# A nanobody against the propionyl-CoA carboxylase regulator

The nanobody covered a patch of helices and adjoining loops on the propionyl-CoA carboxylase regulator of Mycobacteriaceae, where nonpolar side chains lay among charged ones and exposed backbone. All structures and binding effects described here were predicted by computer, and none was measured in a laboratory.

Target sequence: MRNTRREWDRTVTIDENAIQMRLGANIKACREKLGLAQTTLGERSGIHRTYINQLENGHKNLTVVVLSRLADALGTTPSALTKGILNEEPQDSDTDATG

Starting nanobody: QVQLQESGGGTVQPGGSLKLSCSAAPELISRGYNFGWFRQAPGQEREFVAGILWRWGNAYYADSVKGRFTISRDNAMNAVYLQMNSVKAEDTAVYYCAAARGLFPPGNVAAVDYWGQGTQVTVSS

Computed backbone of the complex, before any changes:
């Protein structure tokens, strides 16, 4: 029922695809900053490399436990990895001065 | 009680080498902190130099020092090192050891939890 996206859609809307893309991009950026291969991240986190590839490309809805394993393996925190995943601002570089 | 203590600063000629050390309190290591070096030249803001993941040993660098500086750590000594090679006049600064729960820049620039007192490095002929 496509036209059911009326008033309640506009007031309670979570863009799951955007969240997954942004979280995946954050994880990928962190991994690449450290010079880690996806296979190495998989070994450290206990997560299969194929799943790592899919999540970095925005194709997975991570559980909190999986996110925490990735954060630990990357030497960071779930808080850092989830920064900005709900950001809908016109320009990404100045979302909240996350410097 | 000091959490981070730097040593090894001094005067070095351009093209020379110098090794900085940082003694880290064991409780920072057990609480999952990562370590790094920042520097501050006169009249400048403090800038990131290098960081290291304590647990895994992975290192990362500011572009300005990549290929010339090496960060490392010694688990037995609870120490973080910065080997500075091929130094330039622009490397003259006070160098600070730093600790945080995440990676240093981006995202971590304002989130450093502990700073050392700093050690002066002067590159001069």
């Amino acid at each position: 029922m496509r036209n059911t996206r009326r008033e309640w859609d506009r007031t309670v809307t979570i863009d799951e695809n955007a969240i997954q893309m942004r979280l995946g991009a954050n994880i990928k950026a962190c991994r690449e900053k450290l010079g880690l291969a996806q296979t190495t991240l998989g070994e450290r986190s206990g997560i299969h490399r194929t799943y790592i590839n899919q999540l970095e490309n925005g194709h997975k809805n991570l559980t909190v436990v999986v996110l925490s394993r990735l954060a630990d393996a990357l030497g960071t925190t779930p808080s850092a990895l989830t920064k900005g995943i709900l950001n809908e601002e016109p320009q990404d570089s100045d979302t909240d001065a996350t410097g | 009680q000091v959490q981070l203590q730097e040593s090894g600063g001094g005067t070095v000629q351009p093209g020379g080498s110098l090794k900085l050390s940082c003694s880290a309190a064991p409780e920072l290591i057990s609480r999952g902190y990562n370590f790094g070096w920042f520097r501050q030249a006169p009249g400048q803001e403090r800038e990131f130099v290098a960081g290291i993941l304590w647990r895994w040993g992975n290192a990362y660098y500011a572009d300005s020092v990549k290929g010339r500086f090496t960060i490392s750590r010694d688990n037995a000594m609870n120490a973080v090192y910065l080997q500075m090679n091929s130094v330039k006049a622009e490397d003259t600064a006070v160098y600070y050891c730093a600790a945080a729960r995440g990676l240093f820049p981006p995202g971590n620039v304002a989130a450093v939890d502990y700073w050392g007192q700093g050690t002066q490095v002067t590159v001069s002929s």

Numbering runs sequentially along each chain and follows no antibody scheme. The target's Cys30 and Leu34 offered nonpolar surface, its Lys33, Arg44 and Asp72 offered charge, and its Ala73 and Gly75 offered backbone for hydrogen bonding. Each round mutated the template, meaning the best nanobody so far, beginning with the starting design.

## Polar contacts of the binding loops

Round 1 combined Asn34→Gly in CDR1 with Phe104→Val in CDR3. The nanobody's Asn34 had hydrogen-bonded to the backbone of target Gly75, and the backbone of Phe104 to target Lys33. With these mutations, binding was likely to be far poorer, and the template stayed. The variant could not be placed reliably on the target. Glycine lacks asparagine's bonding amide and valine may have distorted CDR3, so either could have been responsible.

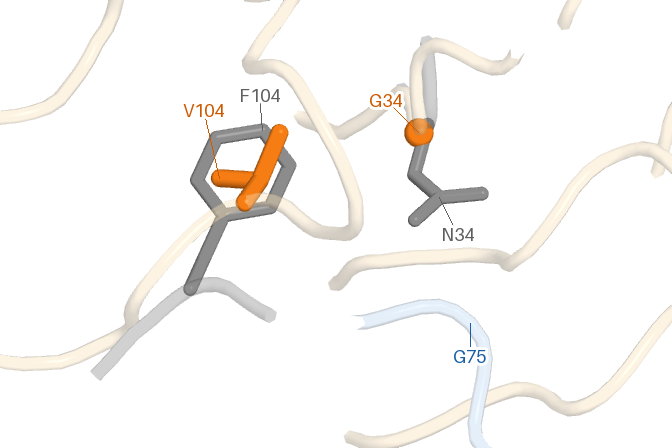
Asn34→Gly and Phe104→Val are laid onto the template's pose near target Gly75, with old side chains gray, new ones orange and target residues blue. In every panel, a dashed line is a polar contact in that particular model; the discussion ignores those that don't recur across predictions.

Round 2 made Arg55→Ile in CDR2 and Gly107→Ala in CDR3. Arg55 had formed a salt bridge with target Asp72, while Gly107 had no lasting contact. This variant was predicted to bind far worse and was dropped. No dependable bound arrangement emerged, plausibly because isoleucine offers no positive charge to pair with the aspartate.

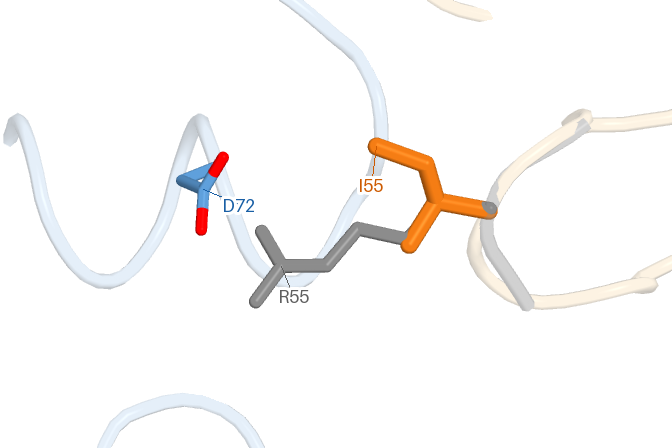
Arg55→Ile is overlaid on the template's pose beside target Asp72.

Round 3 paired Arg55→Leu with Asn58→Ser, both in CDR2. Alongside the Arg55 salt bridge, Asn58 had rested against target Leu34 and hydrogen-bonded to target Arg44. Introducing the pair gave much looser predicted binding, so neither was kept. The binding position was uncertain. Leucine cannot form a salt bridge, and serine may have been too short to replace asparagine.

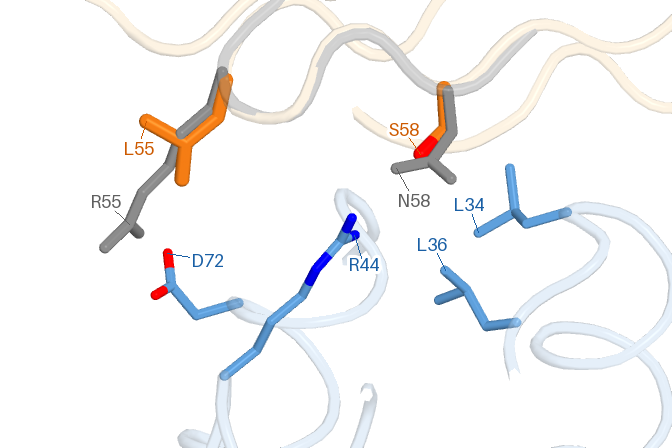
Arg55→Leu and Asn58→Ser are laid onto the template's pose with target Leu34, Arg44 and Asp72.

## CDR3 and the surface around target Lys33 and Leu34

Round 4 joined Asn58→Ser, at the contact with target Leu34 and Arg44, to Leu103→Phe in CDR3. Leu103 had nestled against target Cys30 and Leu34. With both in place, binding was expected to be far poorer, and the template held. The complex could not be modelled with confidence. A rigid aromatic ring may fit badly where leucine sat, although the serine could also explain the loss.

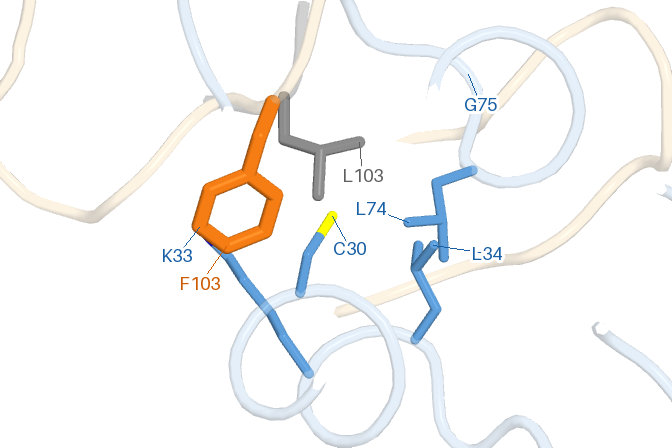
Leu103→Phe is overlaid on the template's pose among target Cys30, Lys33 and Leu34.

Round 5 introduced Phe104→Trp and Pro105→Gly in CDR3. Phe104 had bonded through its backbone to target Lys33, which Pro105 only grazed. The prediction for this variant was about the same binding, and it was not adopted.

The nanobody shifted, and Trp104 hydrogen-bonded to the backbone of target Gly75. Its Trp56 lost a bond to the backbone of target Ala73, while its Tyr60 and Leu103 came away from target Leu34. The new arrangement apparently gained about as much as it gave up.

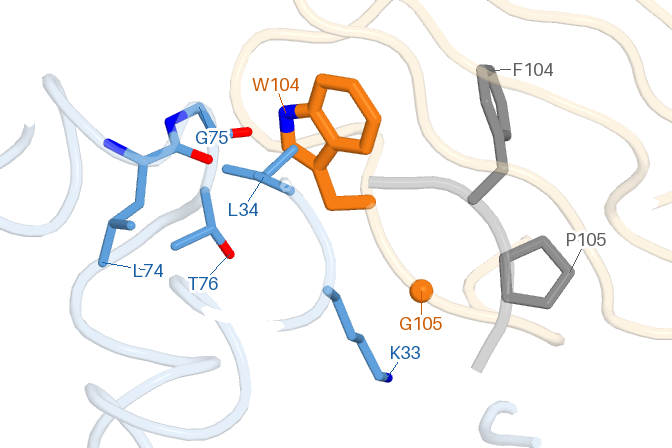
Phe104→Trp and Pro105→Gly appear with target Lys33, Leu34 and Gly75.

Round 6 tried Leu53→Met in CDR2 with Leu103→Ile. Both leucines had leaned on target Leu34, with Leu53 also meeting Gly75 and Leu103 meeting Cys30. What followed was much looser computed binding, and the pair was discarded. No reliable placement was found. Both replacements were nonpolar, which suggested that shape mattered at one or both sites: methionine is longer than leucine, and isoleucine branches closer to the backbone.

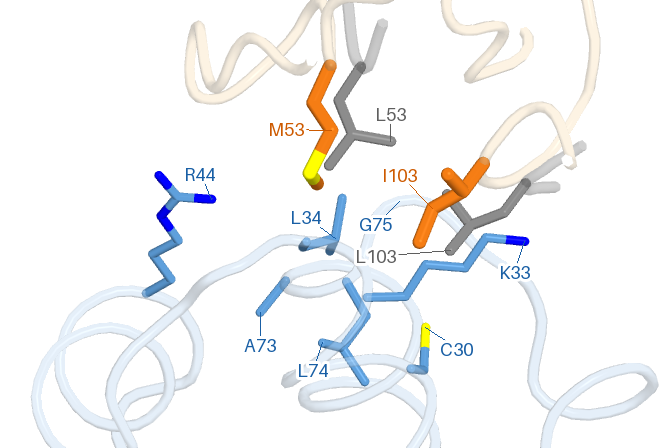
Leu53→Met and Leu103→Ile are shown with target Cys30, Leu34 and Gly75.

Round 7 made Pro105→Ala and Ala110→Asp in CDR3. Pro105 had brushed target Lys33, and Ala110 had no regular partner. Binding with these mutations was likely to be comparable, leaving the template unchanged. Ala105 still brushed Lys33 and Asp110 made no lasting contact, so the proline's rigid ring seemed dispensable.

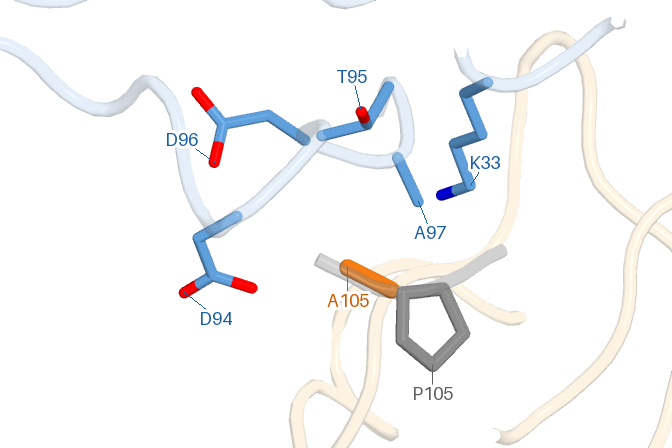
Pro105→Ala is shown with target Lys33 and the stretch from Asp94 to Ala97.

Round 8 changed neighbouring CDR3 residues, Pro106→Leu and Gly107→Asp. Pro106 had lightly touched target Lys33, while Gly107 had no consistent contact. This variant was predicted to bind about as well and was not carried forward. Leu106 kept the light touch, and Asp107 found no partner. Tolerance of aspartate here pointed toward Arg55→Ile as the likelier cause of the loss in round 2.

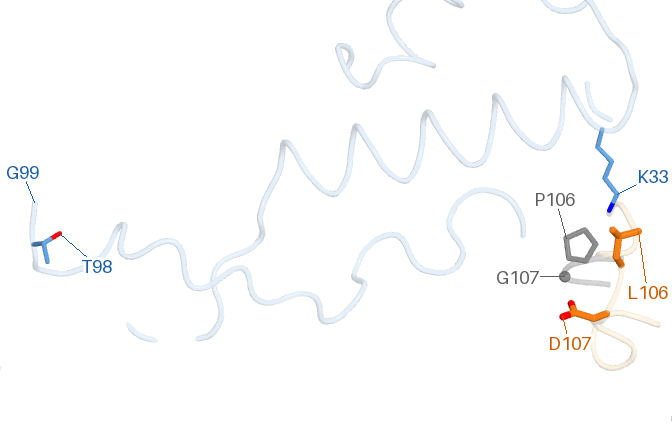
Pro106→Leu and Gly107→Asp appear with target Lys33, Thr98 and Gly99.

## The target's charged side chains

Round 9 combined Arg55→Met with Asn58→Glu. Arg55 had paired with target Asp72, and Asn58 had met target Leu34 and Arg44. Introducing them loosened predicted binding greatly, and the template remained. The bound geometry was unresolved. Glutamate could in principle attract Arg44, but it may have been too long, or any benefit may have been outweighed by losing the charge at position 55.

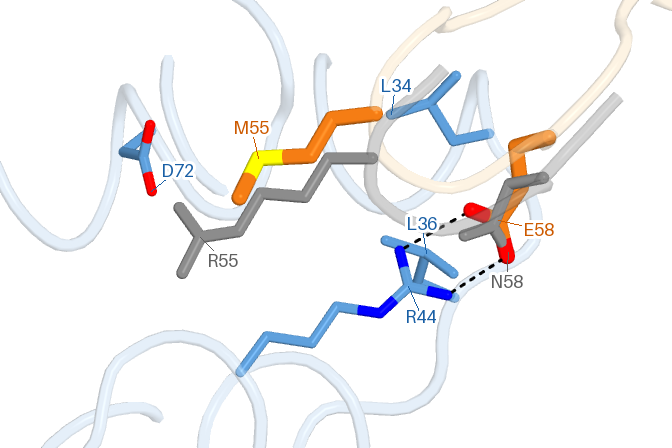
Arg55→Met and Asn58→Glu are shown with target Leu34, Arg44 and Asp72.

Round 10 placed acids in CDR3 through Pro106→Asp and Ala110→Asp. Pro106 had skimmed target Lys33, and Ala110 had no steady partner. With both made, binding was expected to be comparable, and neither was retained. Asp106 formed a salt bridge with Lys33, while Asp110 stayed unengaged. An exposed salt bridge often barely repays the cost of displacing water from its charges, which may explain the lack of gain.

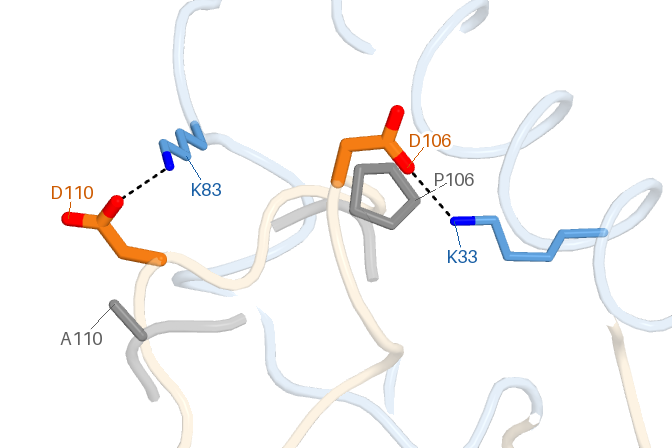
Pro106→Asp and Ala110→Asp appear with target Lys33 and Lys83.

Round 11 brought Arg55→Lys and Pro106→Gln, altering the salt bridge to target Asp72 and the faint contact with target Lys33. Here the prediction was better binding, and the variant became the template.

Lys55 preserved the salt bridge, Gln106 grazed target Asp94, and the nanobody's Trp56 gained a hydrogen bond to the backbone of Asp72. The smaller lysine may have let CDR2 settle more favorably while keeping its charge, but the effects of the two mutations were not separated.

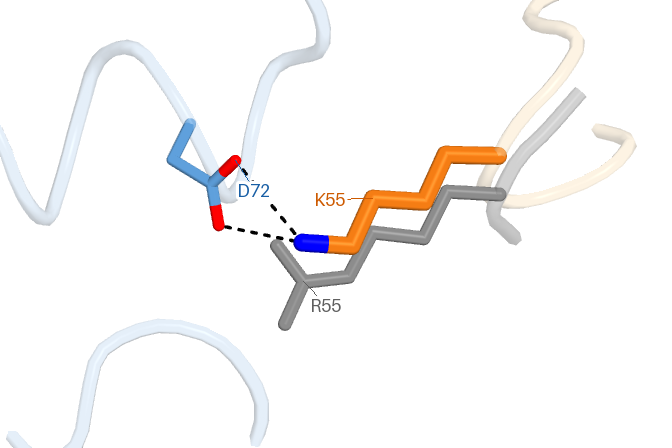
Arg55→Lys is shown beside target Asp72.

## CDR2 and CDR3 around target Leu34 and Gly75

Round 12 added Asn58→Tyr and, in CDR3, Gly102→Arg. In the new template, Asn58 had hydrogen-bonded to target Arg44, and Gly102 had skimmed target Gly75, Thr76 and Thr98. With these additions, binding was likely to be far poorer, so they were dropped. No trustworthy complex emerged. Both side chains were much larger than the originals, making crowding a reasonable explanation.

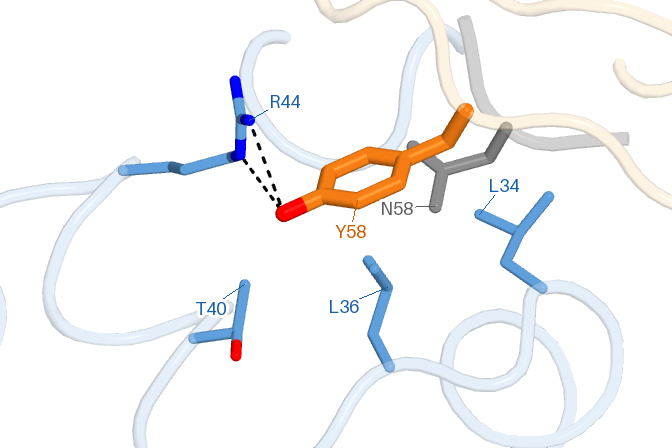
Asn58→Tyr appears among target Leu34, Leu36, Thr40 and Arg44.

Round 13 made Leu103→His and Pro105→Asn. Leu103 had lain against target Cys30, Lys33 and Leu34, while Pro105 had only glancing contact with target Lys33, Asp94 and Asp96. This variant was computed to bind far worse and was set aside. Its position on the target was unclear. Since position 105 had tolerated other replacements, polar histidine on a largely nonpolar surface was the stronger suspect.

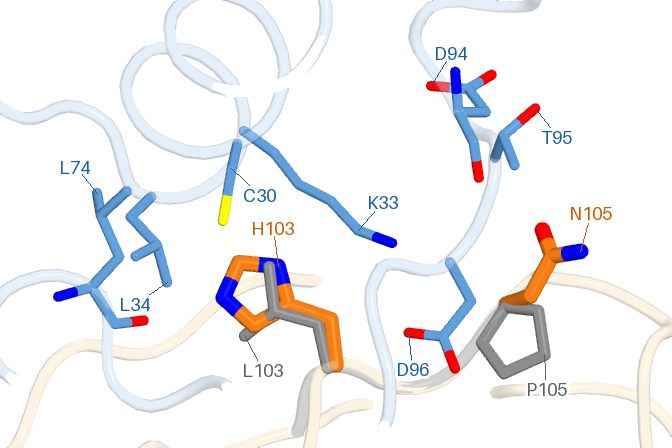
Leu103→His and Pro105→Asn are laid onto the template's pose with target Cys30, Lys33, Leu34 and Asp94.

Round 14 tried Asn58→Arg with Gly102→Ser. Asn58 had bonded to target Arg44, and Gly102 had lightly met target Gly75, Thr76 and Thr98. Introducing these gave much looser predicted binding, and the template stood. No convincing placement was obtained. Arg58 may have repelled Arg44, and even serine may have restricted a backbone shape that glycine allowed.

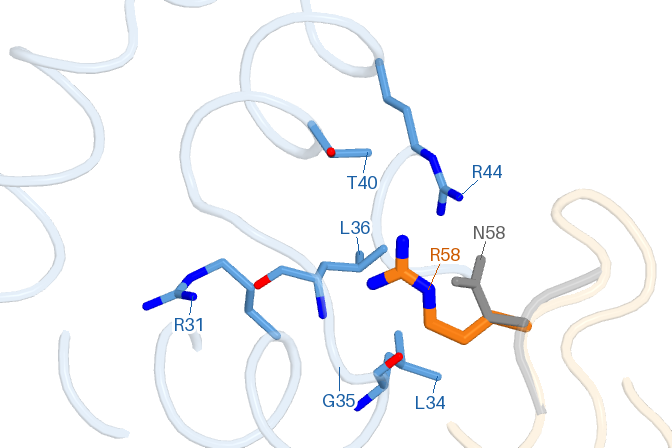
Asn58→Arg is overlaid on the template's pose near target Leu34, Thr40 and Arg44.

Round 15 paired Arg101→Ser with Leu103→His in CDR3. Arg101 had rested on target Thr77, and Leu103 on target Cys30, Lys33 and Leu34. With both changed, binding was expected to be far poorer, and neither was kept. The new contacts could not be read reliably. The result again cast suspicion on histidine, though shortening Arg101 could have contributed.

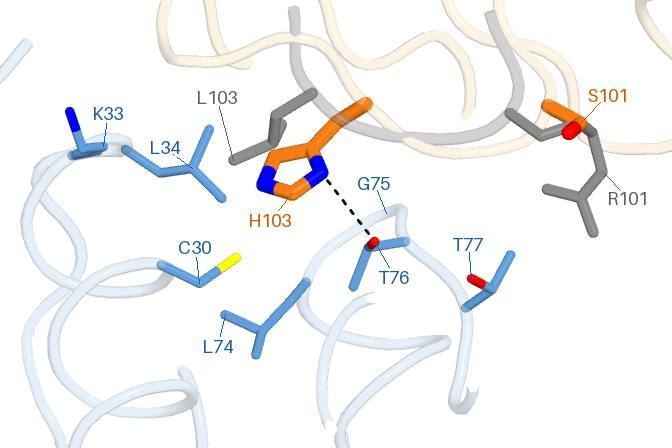
Arg101→Ser and Leu103→His are shown with target Cys30, Leu34 and Thr77.

Round 16 combined Leu53→Met with Ala111→Val in CDR3. Leu53 had pressed against target Leu34 and Gly75, whereas Ala111 had scarcely reached target Thr98. The prediction for this variant was far worse binding, so the template stayed. Its bound orientation was uncertain. Methionine had also featured in the loss in round 6, suggesting that its length suited this site poorly, although it was never tested alone.

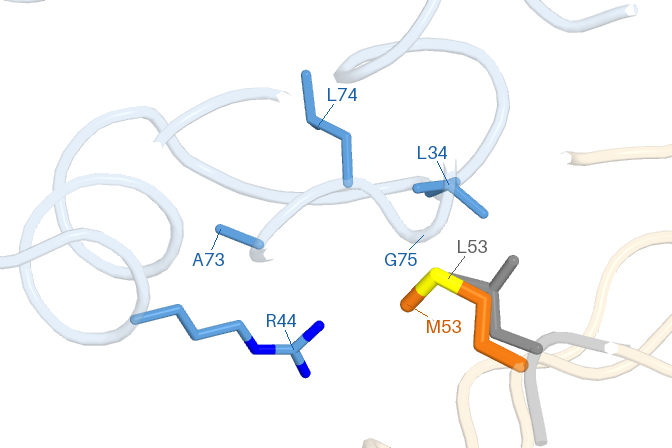
Leu53→Met appears with target Leu34, Arg44 and Gly75.

Round 17 made Leu53→Val and Asn58→Asp in CDR2. Leu53 had sat against target Leu34 and Gly75, and Asn58 had hydrogen-bonded to target Arg44. Introducing the pair gave much tighter predicted binding, and this variant became the template.

Val53 kept the leucine's partners, while Asp58 lay against Leu34 and formed a salt bridge with Arg44. Aspartate adds a complementary charge with almost no change in size, and the shorter valine may have eased the loop's approach. The gain belonged to the pair, since neither was tried alone.

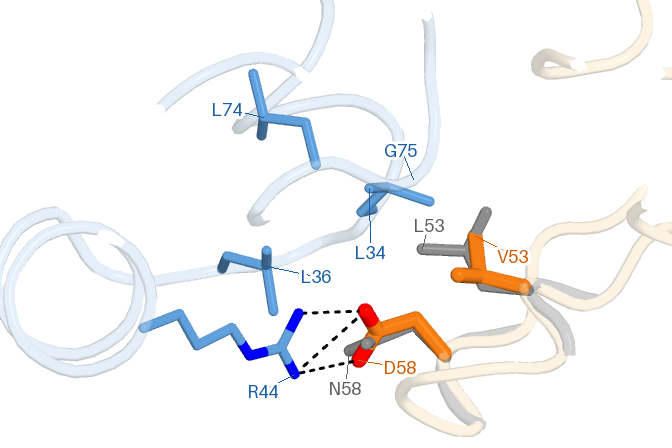
Leu53→Val and Asn58→Asp are shown with target Leu34, Arg44 and Gly75.

Round 18 introduced Gly102→Gln and Leu103→Tyr. Gly102 had brushed target Gly75, Thr76 and Thr98. In this template, Leu103 had contacted target Cys30, Leu34 and Thr98, sharing a backbone-to-backbone hydrogen bond with Thr98. With these mutations, binding was likely to be far poorer, and they were not adopted.

Gln102 settled against target Thr76 and Ala80, and Tyr103 against target Cys30 and Lys33. Position 103 lost its hold on Leu34 and Thr98, however, and the nanobody's Phe104 lost its backbone bond to Lys33. The added bulk probably displaced CDR3 from contacts worth more than the new ones.

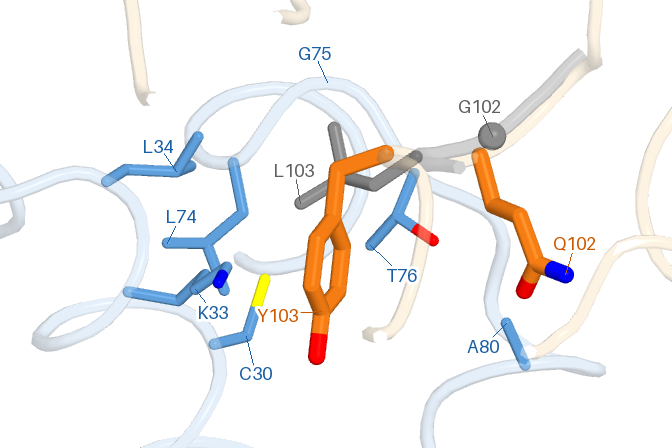
Gly102→Gln and Leu103→Tyr appear with target Cys30, Lys33, Thr76 and Ala80.

## The whole interface

The best design came from round 17 and carried Leu53→Val, Arg55→Lys, Asn58→Asp and Pro106→Gln. It was predicted to bind far better than the starting nanobody, with a confidently modelled interface.

Final nanobody: QVQLQESGGGTVQPGGSLKLSCSAAPELISRGYNFGWFRQAPGQEREFVAGIVWKWGDAYYADSVKGRFTISRDNAMNAVYLQMNSVKAEDTAVYYCAAARGLFPQGNVAAVDYWGQGTQVTVSS

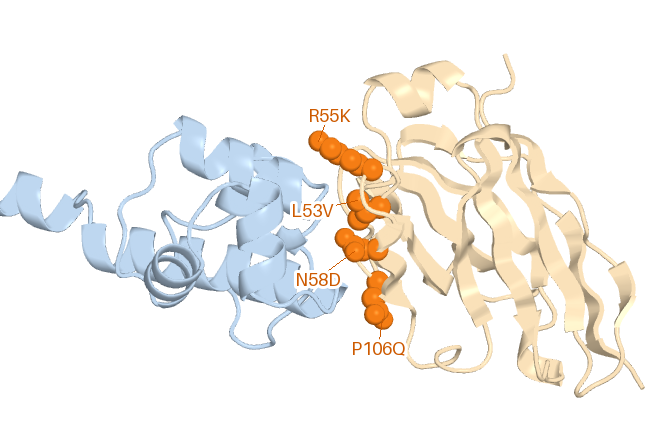
The final complex is shown with the target pale blue, the nanobody pale orange and the side chains that differ from the start as orange spheres.

The predictions favored a CDR2 with matched charges: Lys55 facing target Asp72, and a short acid, Asp58, facing target Arg44. They also favored compact nonpolar side chains around target Leu34, namely Val53 and Leu103, with Tyr60 covering target Lys33 and Leu34. Hydrogen bonds completed the interface, running from the nanobody's Asn34 to the backbone of target Gly75, from Trp56 to the backbones of target Asp72 and Ala73, and from the backbones of Leu103 and Phe104 to target Thr98 and Lys33, respectively.

Because mutations always came in pairs, the cautions are inferences. The predictions disfavored removing the positive charge at nanobody position 55, placing methionine at 53, using serine or a larger side chain at 58, and replacing Gly102 or Leu103. Positions 105, 106, 107 and 110 each tolerated some change, but even a new salt bridge from 106 brought no clear gain. Overall, the predictions favored keeping the close nonpolar fit around target Leu34 and answering target Arg44 and Asp72 with opposite charges of suitable length.